# Designing an antibody Fv against a DUF7147 domain-containing protein

The target is a DUF7147 domain-containing protein from Bacillales: MIQRFIELGQGYGDLFELCELMKTNHNRIHHTFVFVSEKDGNKVASVAVALKPVGESKFMPIYICREGIPYNPEKQSKRFEIFENAVKERDQLLITLEVKHSSIYVDPTLYYQYLIGVLRLYHYIPYLH

The starting Fv, with VH and VL each numbered sequentially: VH: EVKLLESGPGLVQPSQTLSLTCTVSGFSLAHFAVSWVRQPPGKGLEWIAAIKYDGSTSYNSALKSRLSINRDTSKSQVFLKMNSLQTEDTAIYFCTRISKFFFVGYWGPGTMVTVSS VL: DIQMTQSPPSLSASLGDKVTITCQASQDIDISLAWYQQKPGKAPRQLIRYALEPALGTPSRFSGSGSGRDFSFSISNVASEDIASYYCLQFKSRLTFGAGTKLEIK

Structure prediction before any mutation:
Amino acid sequence: MIQRFIELGQGYGDLFELCELMKTNHNRIHHTFVFVSEKDGNKVASVAVALKPVGESKFMPIYICREGIPYNPEKQSKRFEIFENAVKERDQLLITLEVKHSSIYVDPTLYYQYLIGVLRLYHYIPYLH
Amino acid sequence: EVKLLESGPGLVQPSQTLSLTCTVSGFSLAHFAVSWVRQPPGKGLEWIAAIKYDGSTSYNSALKSRLSINRDTSKSQVFLKMNSLQTEDTAIYFCTRISKFFFVGYWGPGTMVTVSS
Amino acid sequence: DIQMTQSPPSLSASLGDKVTITCQASQDIDISLAWYQQKPGKAPRQLIRYALEPALGTPSRFSGSGSGRDFSFSISNVASEDIASYYCLQFKSRLTFGAGTKLEIK
Repeated sequence: MIQRFIELGQGYGDLFELCELMKTNHNRIHHTFVFVSEKDGNKVASVAVALKPVGESKFMPIYICREGIPYNPEKQSKRFEIFENAVKERDQLLITLEVKHSSIYVDPTLYYQYLIGVLRLYHYIPYLH
Repeated sequence: EVKLLESGPGLVQPSQTLSLTCTVSGFSLAHFAVSWVRQPPGKGLEWIAAIKYDGSTSYNSALKSRLSINRDTSKSQVFLKMNSLQTEDTAIYFCTRISKFFFVGYWGPGTMVTVSS
Repeated sequence: DIQMTQSPPSLSASLGDKVTITCQASQDIDISLAWYQQKPGKAPRQLIRYALEPALGTPSRFSGSGSGRDFSFSISNVASEDIASYYCLQFKSRLTFGAGTKLEIK
């Protein structure tokens, strides 16, 4: 099983593409995630969709828009609501996890290895194969 | 619905400047990149240029000296200019929508450009 | 500039065959590679993205593999509608297409 984060970007277009991926792949959705992190006292969200492998493929892509959405549970941003509504429209559970901010890591590859470890630890994705 | 449509002159003479327009709908140029790809008759695909959502541009290095890509976000249009046309520039020209990290597969139908005296 | 070497340039197959097309990148592109099908007179259609991931509507007989510099695209159980040209595209740095592979059915 190959589990890979695929970063789309931090803009509205990247968020719309993530929502389009959910719409067109709704039967393949494994989980949807919000990763909440903090930098300099400010909370930000990453939003992600893990898709089931196709057929006998051993590839599980996890599409992510990393740390581009302000996070405030008392008053969520329009970008957060766009993602949240897309998740609700597809009857999916949105899993919220608190994680470290990517700035702690020297490069994104190490950060995504950390996130894979978190998801495996909580059993949201298969542990090894 | 995402759509892209190319328009251009069809027939041009050598040494002239090609001007092509891609008109897009179903998405904003402020959010997505658009690129141009050409295909000479019976030959393969060649990427030409892209303009990103922030207005930054990228060019095929072999063609860069002859190319200019611009846009008008309010009119949902992307423009390609190619100077000093030669017969080898005869091709179908496609515009495409791309994301930051991958080709999404949205293509226009293409417009044929013939460079001939 | 990243060069893409695609082989073979043409391929003849019988219905039901399995065929494999390869692309080699001049430098490491991780999984930043896509495969396109183009039928005569039509715009290309994306079949595979990120080397391994089928695009929407891609029949299950199409598959991709590889990472780094060496990539393969396979069609199992070749059908008559698979007559087309196939191209790889690297999108790690700028965009570079392979030269293409024409598939014909015997």

All structures and effects on binding here are computed predictions, not measurements.

## Trial 1: VH Ser99Asp

Problem: Does Ser99Asp, in CDR-H3, make this Fv a weaker binder?

Solution: Yes, it is predicted to be weaker, so the starting design remains the parent. Ser99 grazes target Glu17, whereas Asp99 grazes target Glu7 in a shifted pose. VH Arg97 trades its salt bridge with target Glu20 for one with Asp14, VH Lys100 pairs with target Glu7, and VH Phe32 replaces Phe101 against target Leu8. This acidic surface probably disfavors another negative charge.

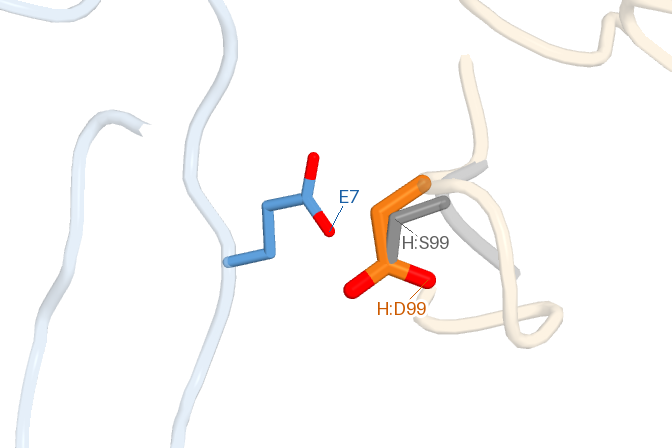
VH Ser99Asp near target Glu7, with the old binder laid onto the new pose (old side chain gray, new orange, target blue). Only one of the repeated predictions is pictured each time, with dashes for its possible hydrogen bonds; the text follows the consensus of the predictions, so the two can differ.

## Trial 2: VH His31Met and Lys100Asp

Problem: How do His31Met in CDR-H1 and Lys100Asp in CDR-H3 change affinity?

Solution: They are predicted to lower it. Met31 keeps histidine's packing on target Phe16, adding Tyr12 and a backbone hydrogen bond with Gly13. However, where Lys100 brushes target Leu8, Asp100 sits near the like-charged Asp14. Repulsion may outweigh the gains, though neither mutation is tested alone.

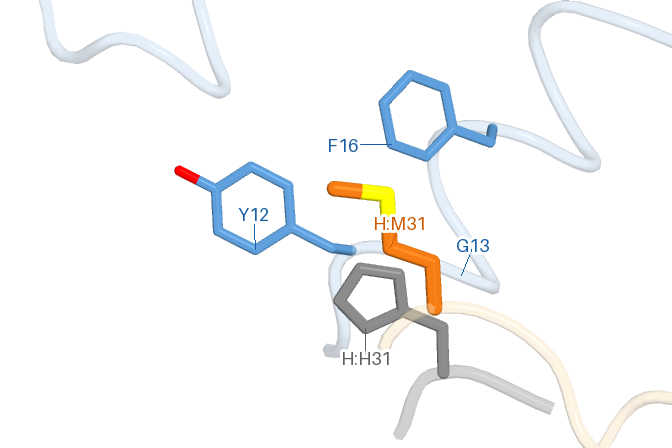
VH His31Met with target Tyr12, Gly13 and Phe16.

## Trial 3: VL Ile31Val

Problem: After Ile31Val in CDR-L1, how well does the Fv bind?

Solution: Less well than the parent, by prediction. Ile31 packs against target Arg4 and Phe59, while valine, one carbon smaller, retains only Arg4. The extra reach to the aromatic ring seems to matter.

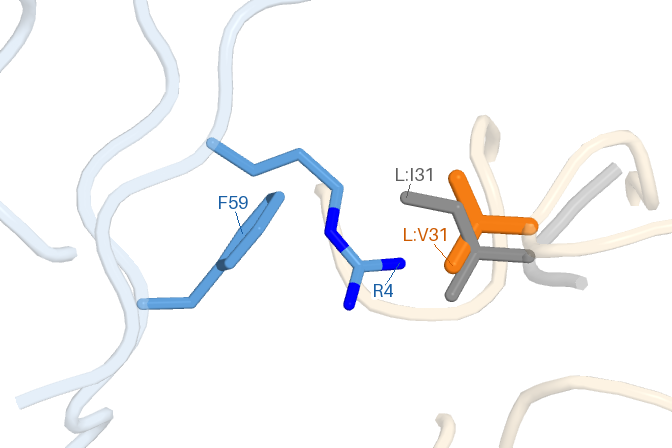
VL Ile31Val with target Arg4 and Phe59.

## Trial 4: VH Tyr106Phe

Problem: Would you say Tyr106Phe, in CDR-H3, weakens binding?

Solution: No, predicted binding is about equivalent, and the parent stays. Removing the hydroxyl removes a hydrogen bond to target Glu20, leaving Phe106 without a stable contact. That bond apparently contributes little, perhaps because water can replace it.

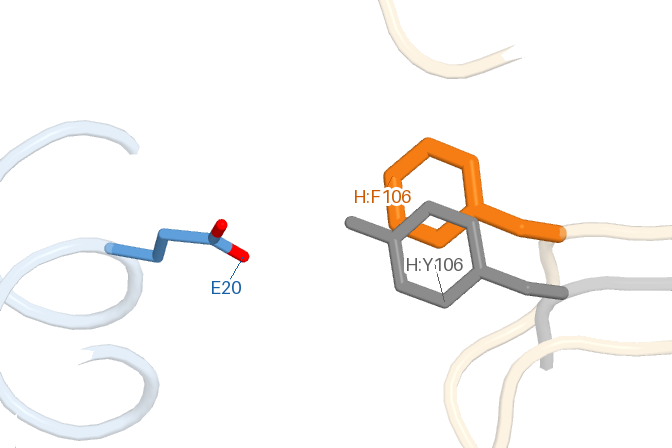
VH Tyr106Phe with target Glu20.

## Trial 5: VH Val104Leu and VL Leu52Phe

Problem: What do Val104Leu in CDR-H3 and Leu52Phe in CDR-L2 do to affinity?

Solution: They are expected to leave it about unchanged, and neither is kept. VH position 104 has no lasting target contact either way, and VL Phe52 rests on target Phe59 as leucine does. The backbones of VH Lys100 and Phe101 gain hydrogen bonds to target Glu17, but Phe101 leaves target Leu8. The added bulk brings no evident net benefit.

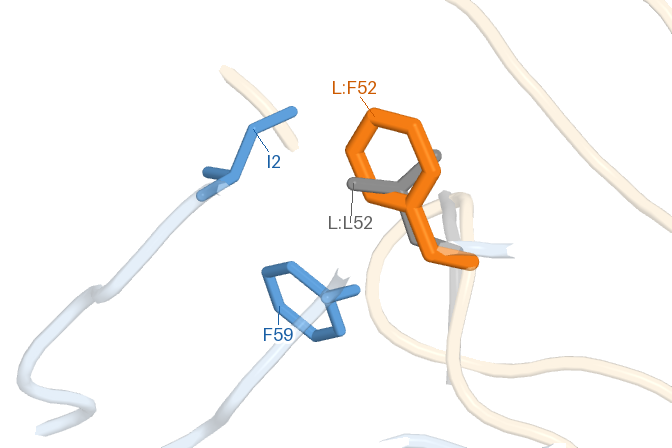
VL Leu52Phe with target Ile2 and Phe59.

## Trial 6: VH Ser99Gly

Problem: With Ser99Gly in CDR-H3, how well does the Fv bind?

Solution: About as well as before in the prediction, so serine stays. Both residues only skim target Glu17. The serine side chain looks dispensable, suggesting that aspartate's earlier penalty comes from added charge or bulk.

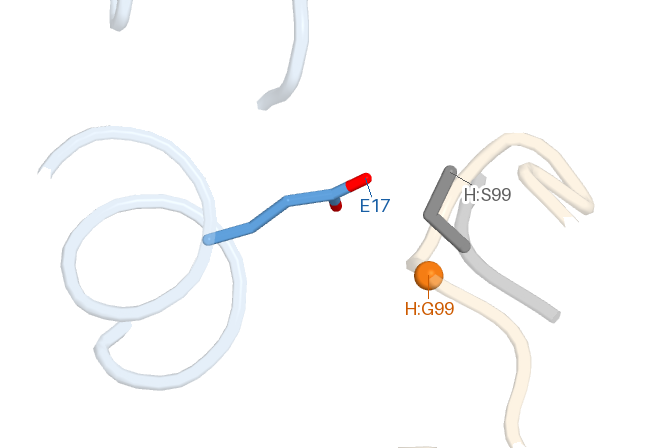
VH Ser99Gly with target Glu17.

## Trial 7: VL Asp30Asn

Problem: Is the Fv a weaker binder with Asp30Asn in CDR-L1?

Solution: Yes, the modelled binding is weaker. The salt bridge between Asp30 and target Arg4 becomes a hydrogen bond. Since asparagine is similar in size but neutral, the negative charge is probably what counts.

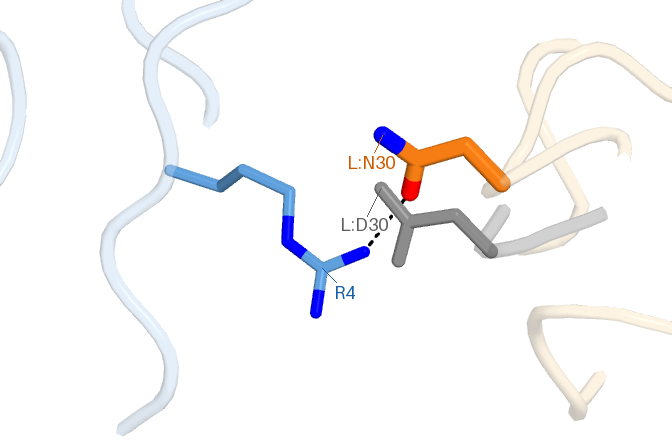
VL Asp30Asn with target Arg4.

## Trial 8: VL Asp30Thr and Arg49Leu

Problem: How does affinity respond to Asp30Thr in CDR-L1 plus Arg49Leu in the framework?

Solution: It is predicted to fall. Thr30 gives up the salt bridge to target Arg4, and Leu49 loses arginine's glancing contact with target Asn25 and Tyr63. The missing charge pair is a likely cause, but the two effects cannot be separated.

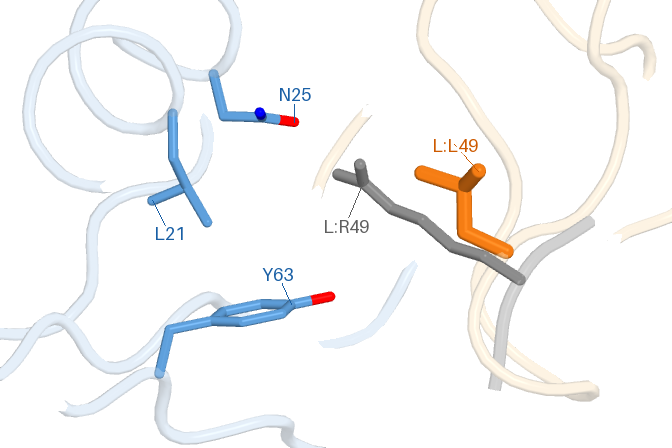
VL Arg49Leu with target Leu21, Asn25 and Tyr63.

## Trial 9: VH Phe101Thr and VL Asp30Gly

Problem: After Phe101Thr in CDR-H3 and Asp30Gly in CDR-L1, how good is binding?

Solution: It is computed to be poorer than the parent's. VH Phe101 packs on target Glu7 and Leu8; Thr101 packs on Leu8, Glu17, Leu21 and Tyr63, and hydrogen-bonds to Glu17. VL Gly30, however, cannot pair with target Arg4. That loss may mask any benefit from threonine, whose own effect remains unknown.

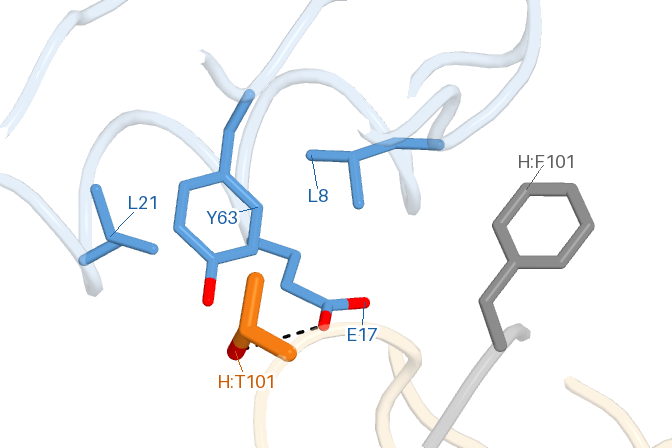
VH Phe101Thr with target Leu8, Glu17, Leu21 and Tyr63, the old binder laid onto the new pose.

## Trial 10: VH Ile98Thr and Phe102Ala

Problem: Do Ile98Thr and Phe102Ala, both in CDR-H3, weaken binding?

Solution: No, predicted binding is in fact stronger, and this design becomes the parent. Neither residue at position 98 holds a target contact, and Ala102 gives up phenylalanine's packing on target Glu17. These contacts do not explain the gain. Smaller side chains may let the loop settle better, but neither mutation can be credited alone.

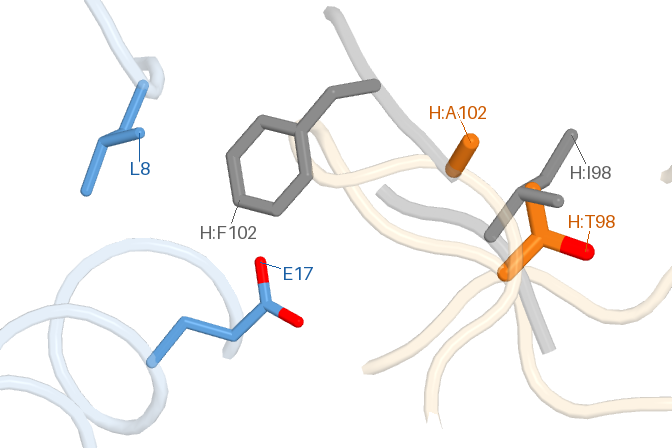
VH Phe102Ala and Ile98Thr with target Leu8 and Glu17.

## Trial 11: VH Phe101Tyr and VL Asp30Thr

Problem: How do Phe101Tyr in CDR-H3 and Asp30Thr in CDR-L1 affect affinity?

Solution: They are predicted to lower it sharply. In the new parent, VH Phe101 packs on target Leu8, Leu21 and Tyr63; Tyr101 keeps only Leu8. VL Thr30 again forfeits the salt bridge to target Arg4. The tyrosine hydroxyl may fit this hydrophobic patch poorly, although its share of the drop is uncertain.

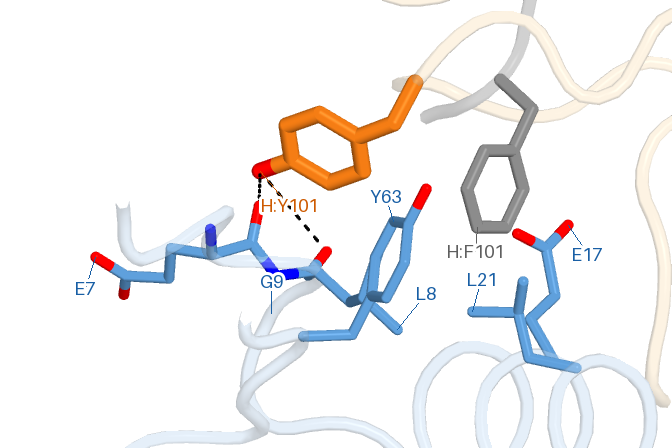
VH Phe101Tyr with target residues including Leu8, Leu21 and Tyr63.

## Trial 12: VL Asp30Arg

Problem: Following Asp30Arg in CDR-L1, how well does the Fv bind?

Solution: Far less well, according to the prediction. The complex cannot be placed reliably, so the new contacts are unknown. Replacing the acidic partner of target Arg4 with another arginine plausibly turns attraction into repulsion.

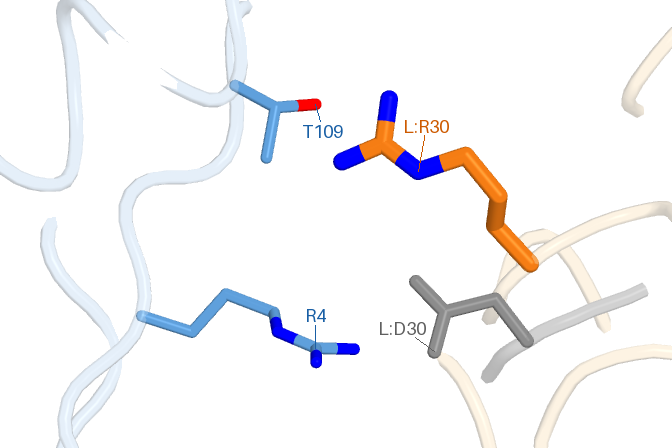
VL Asp30Arg with target Arg4 and Thr109.

## Trial 13: VH Phe32Ile

Problem: Might Phe32Ile, in CDR-H1, make a weaker binder?

Solution: Yes, weaker binding is expected. Phe32 lies against Phe16 and Glu17 on a target helix, while isoleucine keeps only Glu17. VL Ile31 also loses its packing on target Arg4. The broad ring probably covers this helix better than a branched side chain can.

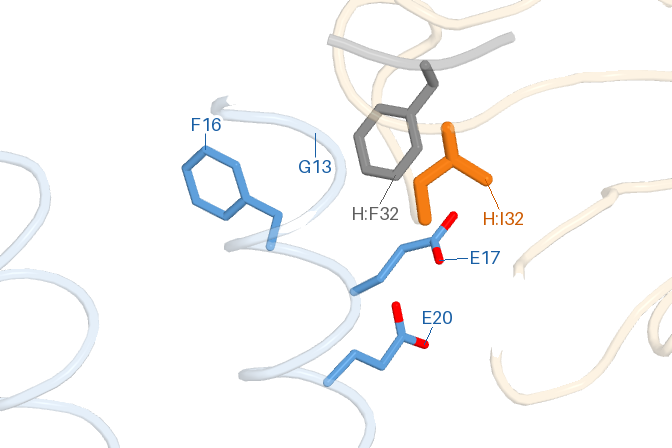
VH Phe32Ile with target Gly13, Phe16, Glu17 and Glu20.

## Trial 14: VL Ala55Gly

Problem: How does Ala55Gly, in CDR-L2, change affinity?

Solution: It is predicted to raise it, and the mutation is kept. Neither residue makes a steady target contact, so the effect looks indirect. VL Glu53 gains packing on target Pro61, while target Glu17 gains a salt bridge from VH Arg97 and packing from VH Phe101. Glycine's backbone freedom may let the loops seat more closely.

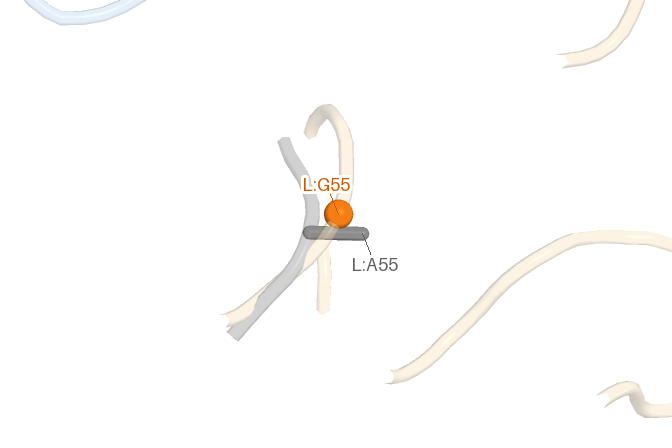
VL Ala55Gly, with no target residue close enough to be drawn.

## What this target wants from a binder

The best design carries VH Ile98Thr, VH Phe102Ala and VL Ala55Gly, and is predicted to bind far better than the start, with a confidently modelled interface: VH: EVKLLESGPGLVQPSQTLSLTCTVSGFSLAHFAVSWVRQPPGKGLEWIAAIKYDGSTSYNSALKSRLSINRDTSKSQVFLKMNSLQTEDTAIYFCTRTSKFAFVGYWGPGTMVTVSS VL: DIQMTQSPPSLSASLGDKVTITCQASQDIDISLAWYQQKPGKAPRQLIRYALEPGLGTPSRFSGSGSGRDFSFSISNVASEDIASYYCLQFKSRLTFGAGTKLEIK

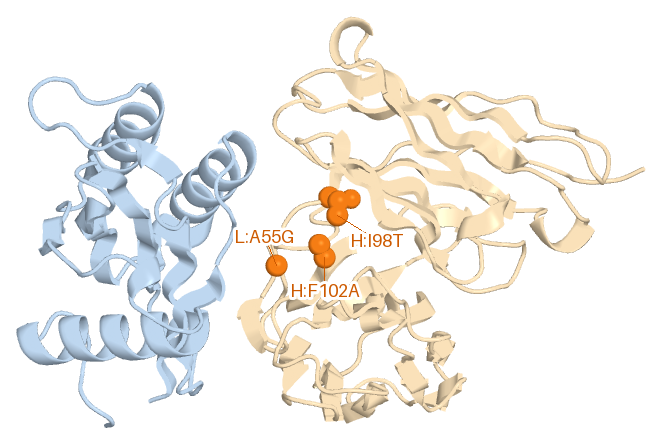
The final complex, target pale blue and binder pale orange, with side chains changed from the start as orange spheres.

Against the target's strands, the predictions favor an acid at VL 30 to pair with Arg4, and isoleucine's reach at VL 31 to cover Phe59. CDR-L2 completes this face: VL Tyr50 packs on target Ile6 and Tyr63, Leu52 packs on target Phe59, and Glu53 pairs with target Arg28 on a helix.

On the VH side, they favor an aromatic ring at 32 against target Phe16 and Glu17, and retain Arg97 opposite Glu17 and Phe101 on the hydrophobic patch of Leu8, Leu21 and Tyr63. VH His31 and Tyr53 also engage the target stretch from Gly11 to Phe16. Smaller residues are favored at VH 98 and 102 together, and at VL 55, although none holds a target contact.

The predictions argue against neutralizing or reversing the charge at VL 30, shortening VL 31, or placing aspartate at VH 99. Aspartate at VH 100 and tyrosine at VH 101 are also suspect, though each is tested only alongside another mutation.